# Swapping antibody residues against a BrnT family toxin

The surface covered by this antibody is a patchwork of helix, strand and loop on a BrnT family toxin, with hydrophobic side chains lying among charged ones. The binder was an Fv, a pair of heavy-chain and light-chain variable domains.

Target sequence: MTFEWDGEKARANWAKHGVSFDLAEKFEFATALEYEDRDAIGEVRFVAVGLIGDRVYTMAYTERGEAVRVISLRYATRQEIRRYVENL

Starting design: VH: QVQLVQSGAEVKKPGASVKVSCKASGYNFLIYTINWVRQATGQGLEWMGWMLPNTGNTGYAQKFQGRVTMTRNTSISTAYMELSSLRSEDTAVYYCARSPLGLEEGDDGAFDVWGQGTTVTVSS VL: QSVLTQPPSVSAAPGQKVTISCSGSSSILGSNNVYWYQQLPGTAPKLLIYSNSNRPSGIPDRFSGSKSGTSATLGITGLQTGDEADYYCGTRVFNKTPISVFGGGTKLTVL

The two are predicted to dock like this:
């Protein structure tokens, strides 16, 4: 699995959330709660709520062939954590 | 009642290994990390690492990297910490403690429930 | 050389107020919230304050916490002899490798 992103979006994500896109490669998709983002405009977007280390994150992404294109990466909200835990 | 109950005291010689168990009850073992913290007599708390029961993933303090292994058996809700190549300075009380999984921004990762502690004595 | 600095000891008389400080770098305390533990003699630590100022259920409101910049403070009013304990501040650094750190501890003596 490979990861890619736009450099400007990575910088904006750091400024807004304090999270580096470099963490995306440590994201655990196998145990993640995934869904399609119904508010996306244009290309289809997915959201995954899952683990990096001992903490739950939310990644917004698209799929480009076999690559995951990262759009945003942030700590999960309390509601997202609750839903993640309920699906374990 | 939410509880962490640890195995009994251990006496070891230098160079040996010790494995301390921590049995959880009264809550969902999979959704809280287990942290290990030690305290030598008259000294402060020293964090050793975390282990996440649902995946088995770990993160170790650099001081213990290469000597510590943290594992679990989810079927009996039990966590383990094994410390190898023991030295006299490893003599301490070893605690397990839980922290909520899924800390959001602003959460501190505090340990809300602690085990009673396990005394490990390393002497010749 | 703890990354979180606490005074080694404090003391006050029963009924009085005491504060215990905890300071660290901007990258440690400026960015992260603080928790406090009480450790009574011969017992495991007990969570006293989390997220800078919140009390878990069962902790009386004479225990308070605050954080400003790179300094955090535990306040204890109406001191009782049963408050005689070691007090630790701590934080979790949520970076590429999550770690937990503790202060060196403060021994409170009630005289």
């Amino acid at each position: 699995m490979t990861f890619e992103w736009d450099g400007e979006k990575a910088r904006a994500n750091w400024a807004k959330h304090g999270v580096s896109f470099d963490l995306a490669e440590k994201f655990e998709f196998a145990t993640a709660l995934e869904y399609e983002d119904r508010d996306a405009i244009g290309e289809v977007r997915f959201v995954a709520v899952g683990l990096i280390g001992d903490r739950v994150y939310t990644m917004a992404y698209t799929e480009r062939g076999e690559a995951v294109r990262v759009i945003s990466l942030r700590y999960a909200t309390r509601q997202e954590i609750r839903r993640y835990v309920e699906n374990l | 009642q939410v509880q962490l109950v640890q195995s009994g005291a251990e006496v070891k010689k230098p160079g040996a290994s010790v494995k301390v168990s921590c049995k959880a009850s009264g809550y969902n073992f999979l959704i809280y990390t287990i942290n290990w913290v030690r305290q030598a007599t008259g000294q402060g708390l020293e964090w050793m690492g975390w282990m996440l029961p649902n995946t088995g993933n770990t993160g170790y303090a650099q001081k213990f990297q290469g000597r510590v292994t943290m594992t679990r058996n989810t079927s009996i809700s039990t966590a383990y910490m094994e410390l190898s190549s023991l030295r006299s300075e490893d003599t301490a009380v070893y605690y397990c403690a839980r922290s909520p999984l899924g800390l959001e921004e602003g959460d501190d990762g505090a340990f809300d429930v602690w085990g009673q502690g396990t005394t490990v004595t390393v002497s010749s | 050389q703890s990354v979180l600095t606490q005074p080694p000891s404090v003391s006050a008389a029963p009924g009085q107020k005491v504060t215990i400080s905890c300071s660290g770098s901007s990258s440690i305390l400026g960015s992260n919230n603080v928790y406090w533990y009480q450790q009574l003699p011969g017992t495991a630590p007990k969570l006293l304050i989390y997220s800078n100022s919140n009390r878990p259920s069962g902790i009386p409101d004479r225990f308070s916490g605050s954080k400003s910049g790179t300094s955090a403070t535990l306040g204890i009013t109406g001191l009782q002899t049963g408050d005689e304990a070691d007090y630790y501040c701590g934080t979790r650094v949520f970076n590429k490798t999550p770690i937990s750190v503790f202060g060196g501890g403060t021994k409170l003596t009630v005289l």

Each trial ranked a variant against the template, meaning the best design so far. Nothing was measured in a lab: every structure and outcome was computed. Residues are numbered sequentially along each chain, not by an antibody numbering scheme.

## Trial 1: heavy-chain G102Q

Heavy-chain G102, in the CDR-H3 loop, only grazed target D54, V56 and I81. Computationally, the binder carrying glutamine there bound less well than the template, and the swap was dropped. The variant could not be placed reliably on the target. Glycine's small size or backbone flexibility may have suited this spot.

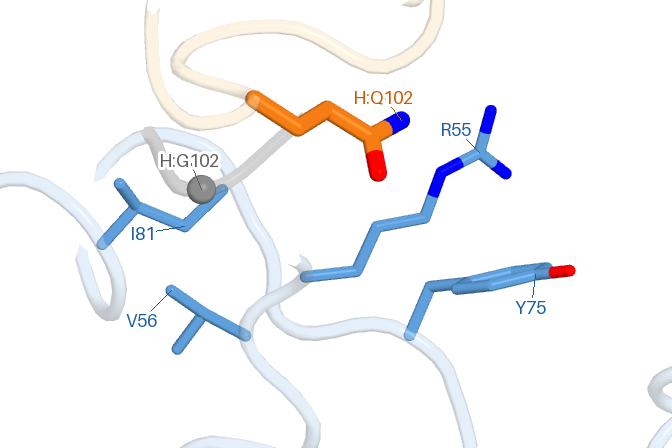
Heavy-chain G102Q, with the old residue in gray, the new one in orange, and target R55, V56, Y75 and I81 in blue. Here and below, any dashes link polar atoms that lie close in one sampled model; the text counts only contacts that most of the models share.

## Trial 2: heavy-chain L52V and D107W

Heavy-chain L52 in CDR-H2 rested against target L51, while heavy-chain D107 in CDR-H3 brushed target R78. They became valine and tryptophan, respectively. The computed outcome was strongly positive for binding, and both swaps entered the template.

The valine touched target L51 and D54, whereas the tryptophan found no lasting partner. Heavy-chain T55 gained contact with target T31 and L51, and heavy-chain E105 lost target Y75. The shorter valine may have let CDR-H2 settle closer, but neither swap was tested alone.

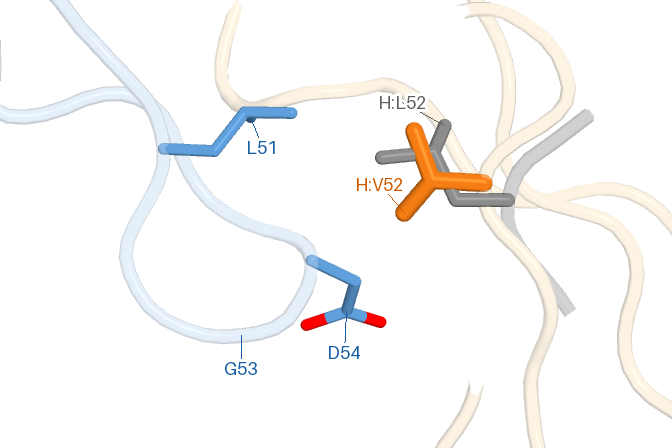
Heavy-chain L52V beside target L51, G53 and D54.

## Trial 3: heavy-chain I31E

Heavy-chain I31 in CDR-H1 lay against target V85. The prediction suggested that glutamate here might make the binder more potent, and the swap was kept.

The glutamate formed a salt bridge with target R82, so pairing opposite charges probably outweighed the lost hydrophobic contact. Elsewhere, light-chain F94 picked up target I52, and light-chain P98 met target D54.

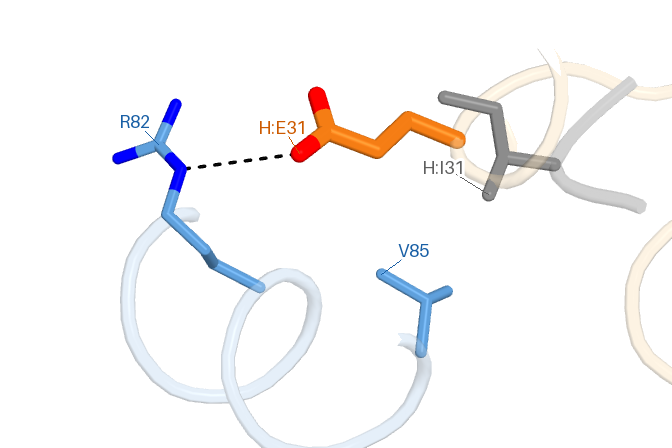
Heavy-chain I31E with target R82 and V85.

## Trial 4: heavy-chain L30R and L101Q

Heavy-chain L30 touched target V85. Heavy-chain L101 nestled against target V56 and I81, sharing a backbone hydrogen bond with the former. Computationally, the binder with arginine and glutamine in their places bound far less well, so the template stood.

No dependable binding arrangement emerged. Polar groups probably suited these hydrophobic partners poorly, though either swap or both could have been responsible.

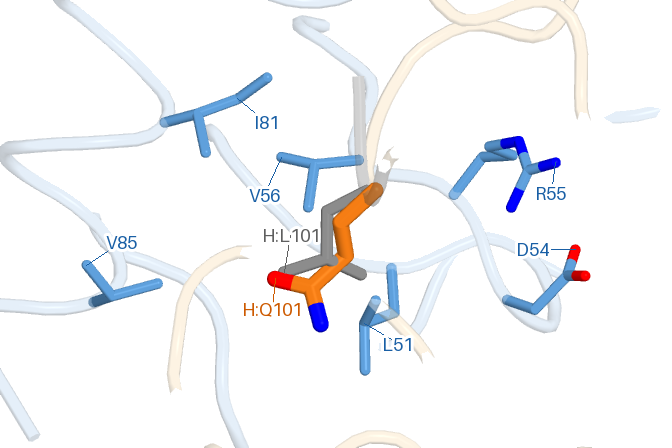
Heavy-chain L101Q, overlaid on the template's pose, near target L51, V56, I81 and V85.

## Trial 5: heavy-chain N54L and light-chain P98T

Heavy-chain N54 sat against target V85 and L88, and light-chain P98 in CDR-L3 against target G53 and D54. With leucine and threonine substituted, the computed outcome was negative for binding, and the pair was set aside.

The leucine added target Y84, while the threonine held only target D54. Heavy-chain E31 gained target V85, and light-chain F94 lost target I52. Removing proline's rigid ring may have loosened CDR-L3, but this trial alone could not separate the swaps.

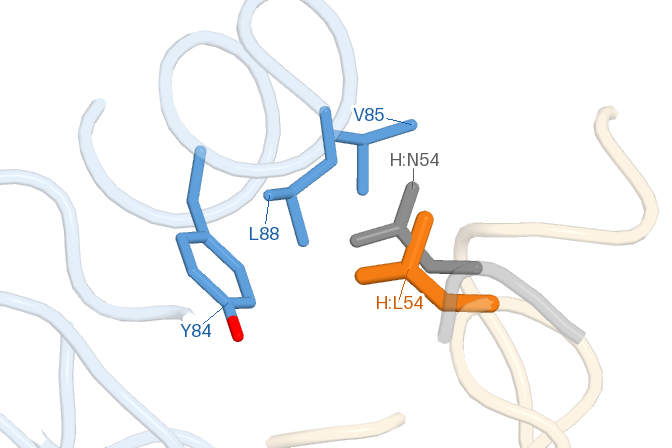
Heavy-chain N54L beside target Y84, V85 and L88.

## Trial 6: heavy-chain L30R and N54K

Heavy-chain L30 and N54 both contacted target V85, with the asparagine also reaching target L88. Swapping in arginine and lysine was predicted to make the binder much less potent, and neither was kept.

The variant's position on the target was uncertain. Two long, positively charged side chains were plausibly a poor match for a hydrophobic patch close to target R82.

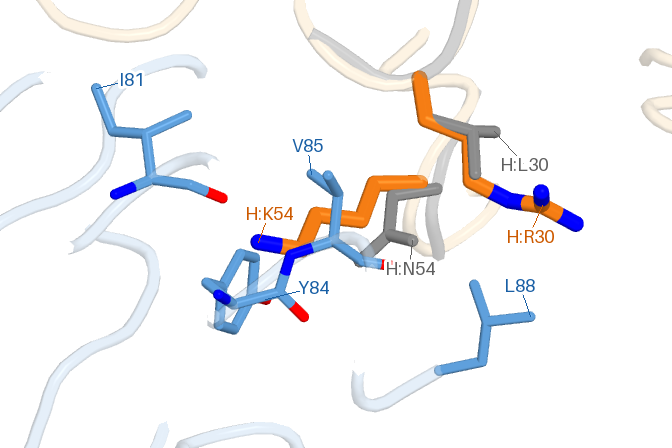
Heavy-chain N54K and L30R, overlaid on the template's pose, with target I81, Y84, V85 and L88.

## Trial 7: heavy-chain P100H

The backbone of heavy-chain P100 formed a hydrogen bond with target R55. Computationally, the histidine variant compared very unfavorably with the template and was discarded.

Histidine made no consistent target contact. Heavy-chain T33 also lost target D54, heavy-chain L103 lost target Y75, and heavy-chain E104 lost its salt bridge to target R78. Such scattered losses suggested that proline had held CDR-H3 in a shape supporting the wider interface.

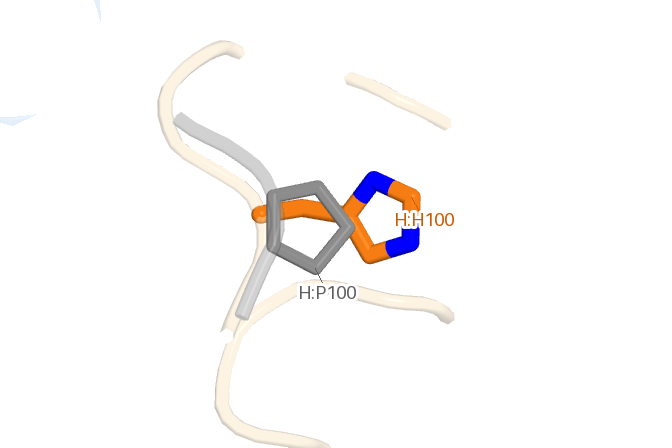
Heavy-chain P100H, with the old binder overlaid on the new pose and no target residue near enough to draw.

## Trial 8: heavy-chain L101I

Heavy-chain L101, lying against target V56 and I81, became isoleucine. The computed outcome was flat for binding, so leucine stayed.

Isoleucine preserved both contacts and the backbone hydrogen bond to target V56. The site apparently tolerated different branching when size and hydrophobic character were retained.

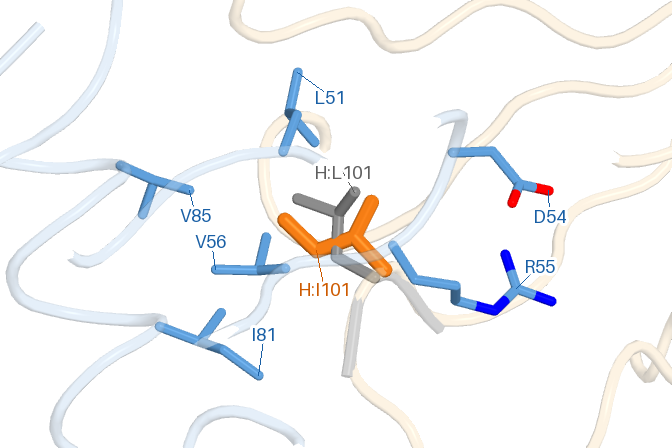
Heavy-chain L101I among target L51, V56, I81 and V85.

## Trial 9: heavy-chain T55S

Heavy-chain T55 leaned on target T31 and L51. Serine, which is one methyl group smaller, was predicted to leave the binder far less potent, and the template was unchanged.

Serine merely skimmed target L51, and heavy-chain T33 lost target D54. The methyl group probably filled a small space that helped seat CDR-H2.

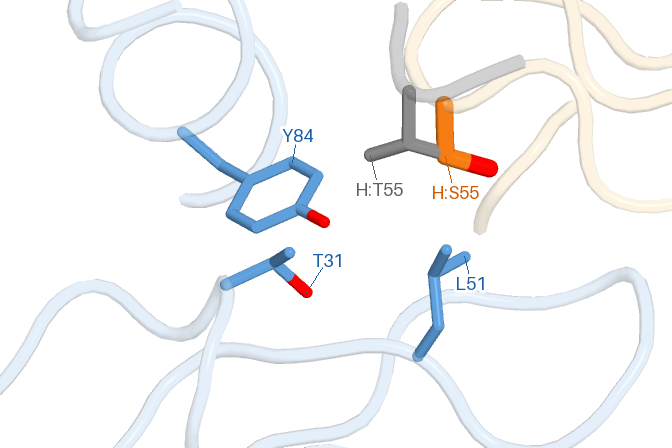
Heavy-chain T55S with target T31, L51 and Y84.

## Trial 10: heavy-chain L30D and L101Q

Heavy-chain L30, next to target V85, became aspartate, and heavy-chain L101, next to target V56 and I81, became glutamine. Computationally, this binder bound much worse than the template and was not carried forward.

There was no trustworthy pose to inspect. Both charges at heavy-chain position 30 had now fared badly alongside the glutamine. That was consistent with a need for hydrophobic contact, without showing which leucine mattered more.

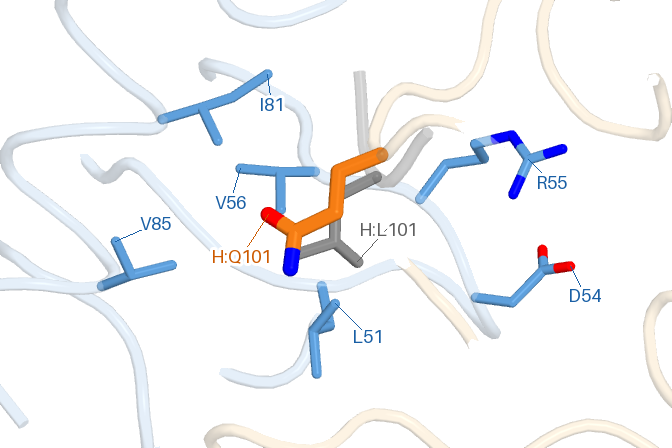
Heavy-chain L101Q, superimposed on the template's pose, beside target L51, V56, I81 and V85.

## Trial 11: heavy-chain N54L

Heavy-chain N54, touching target V85 and L88, became leucine with no accompanying swap. The computed effect on binding was about neutral, and the template stood.

Leucine again added target Y84, while heavy-chain D108 gained a salt bridge to target R55 and a hydrogen bond to target Y75. The extra contacts brought no evident benefit. The result pointed to light-chain P98T, alone or in combination, as the likely liability in trial 5.

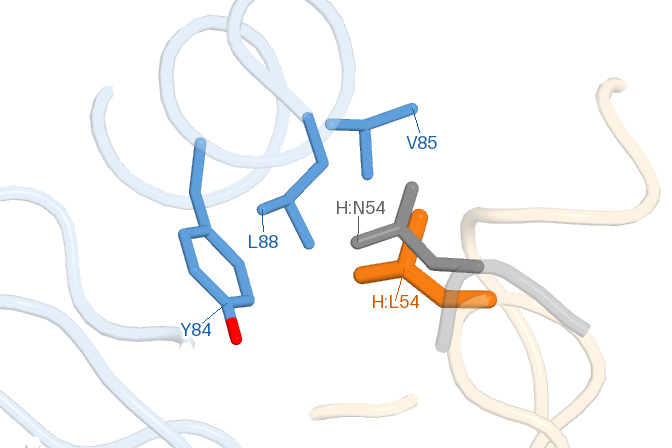
Heavy-chain N54L with target Y84, V85 and L88.

## Trial 12: heavy-chain W50H

Heavy-chain W50 in CDR-H2 covered the target loop residues G53 and D54. Modelling suggested that histidine might render the binder much less potent, so tryptophan remained.

The variant had no clearly defined placement. Because glycine leaves the target backbone exposed, tryptophan's broad, flat rings may have covered it in a way the smaller, more polar histidine could not.

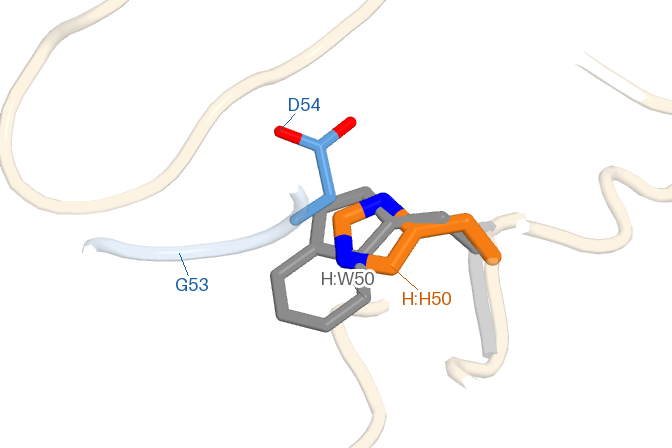
Heavy-chain W50H, overlaid on the template's pose, beside target G53 and D54.

## Trial 13: heavy-chain N54V

Heavy-chain N54, still against target V85 and L88, became valine. Computationally, this binder bound better than the template and replaced it.

Valine touched the same partners, so the contacts alone did not explain the gain. Since leucine had been neutral, hydrophobicity was probably not enough, and valine's compact, branched shape may have fitted better.

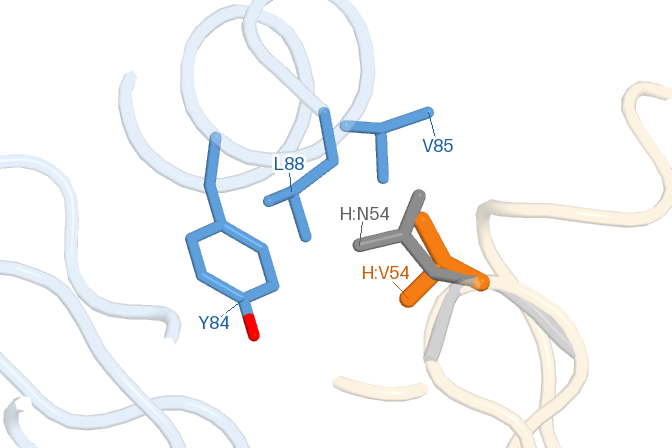
Heavy-chain N54V near target Y84, V85 and L88.

## Trial 14: light-chain K96G

Light-chain K96, whose backbone formed a hydrogen bond with target K26, became glycine. The computed outcome for binding was essentially flat, and lysine stayed.

Glycine only brushed target K26. Heavy-chain T55 lost target T31 and heavy-chain E104 no longer lay against target R78, while heavy-chain D108 gained packing and a hydrogen bond with target Y75. These shifts may have balanced out, and the lysine side chain seemed dispensable.

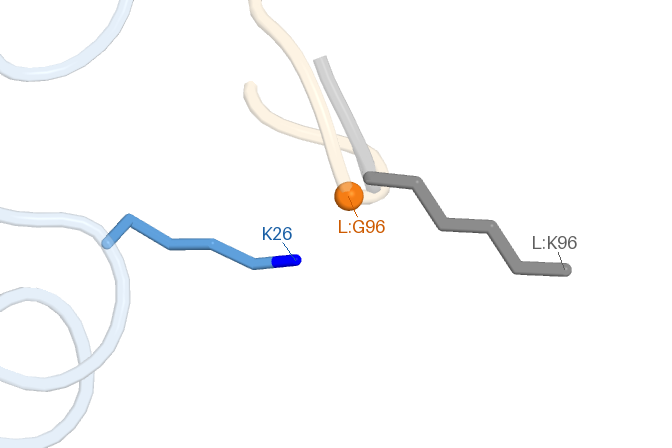
Light-chain K96G beside target K26.

## Trial 15: heavy-chain L103G

Heavy-chain L103 rested on target R55 and Y75. Glycine there was predicted to leave the binder about equally potent, so the template kept its leucine.

Glycine made only glancing contact with target R55, Y75, A76 and I81, and heavy-chain E104 lost its packing against target R78. Despite sitting in the interface, this leucine apparently contributed little overall.

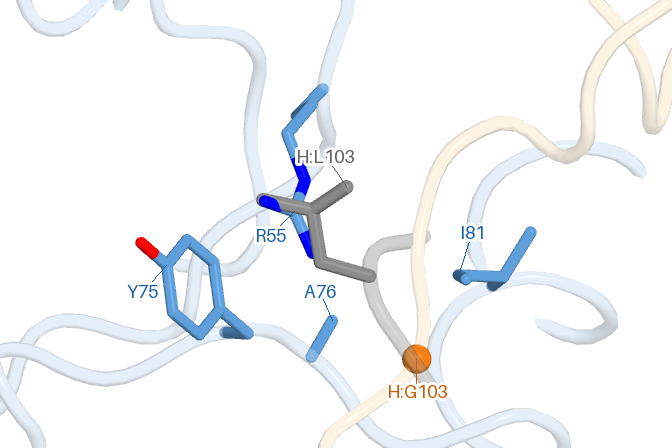
Heavy-chain L103G with target R55, Y75, A76 and I81.

## The final template: heavy-chain I31E, L52V, N54V and D107W

The variant from trial 13 ranked best overall, with predicted binding far better than the starting design's and a confidently modelled interface.

Final design: VH: QVQLVQSGAEVKKPGASVKVSCKASGYNFLEYTINWVRQATGQGLEWMGWMVPVTGNTGYAQKFQGRVTMTRNTSISTAYMELSSLRSEDTAVYYCARSPLGLEEGWDGAFDVWGQGTTVTVSS VL: QSVLTQPPSVSAAPGQKVTISCSGSSSILGSNNVYWYQQLPGTAPKLLIYSNSNRPSGIPDRFSGSKSGTSATLGITGLQTGDEADYYCGTRVFNKTPISVFGGGTKLTVL

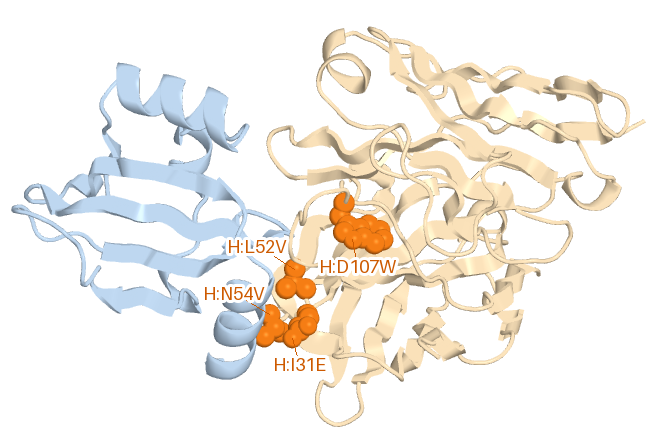
The whole final complex, with the target in pale blue, the binder in pale orange and side chains that differ from the start as orange spheres.

## What this target wants from a binder

The predictions favored close-fitting nonpolar groups over target L51, V56, I81, V85 and L88. On the heavy chain, that meant valine at 54, threonine rather than serine at 55, and leucine or isoleucine at 101. Heavy-chain L30 and V52 fitted the pattern, though their evidence came only from paired swaps.

Around target G53, D54 and R55, the predictions favored a broad aromatic at heavy-chain 50, with proline at heavy-chain 100 and glycine at heavy-chain 102 probably shaping CDR-H3. The best design also paired light-chain R92 with target D54 and heavy-chain E104 with target R78, although neither position was varied. Glutamate was preferred to isoleucine at heavy-chain 31, but its salt bridge to target R82 was not among the final contacts.

Heavy-chain 103 and light-chain 96 each tolerated glycine. The changes to avoid, by these predictions, were shrinking heavy-chain W50 or T55, adding bulk at heavy-chain P100 or G102, and placing pairs of charged or polar side chains against the target's hydrophobic patch.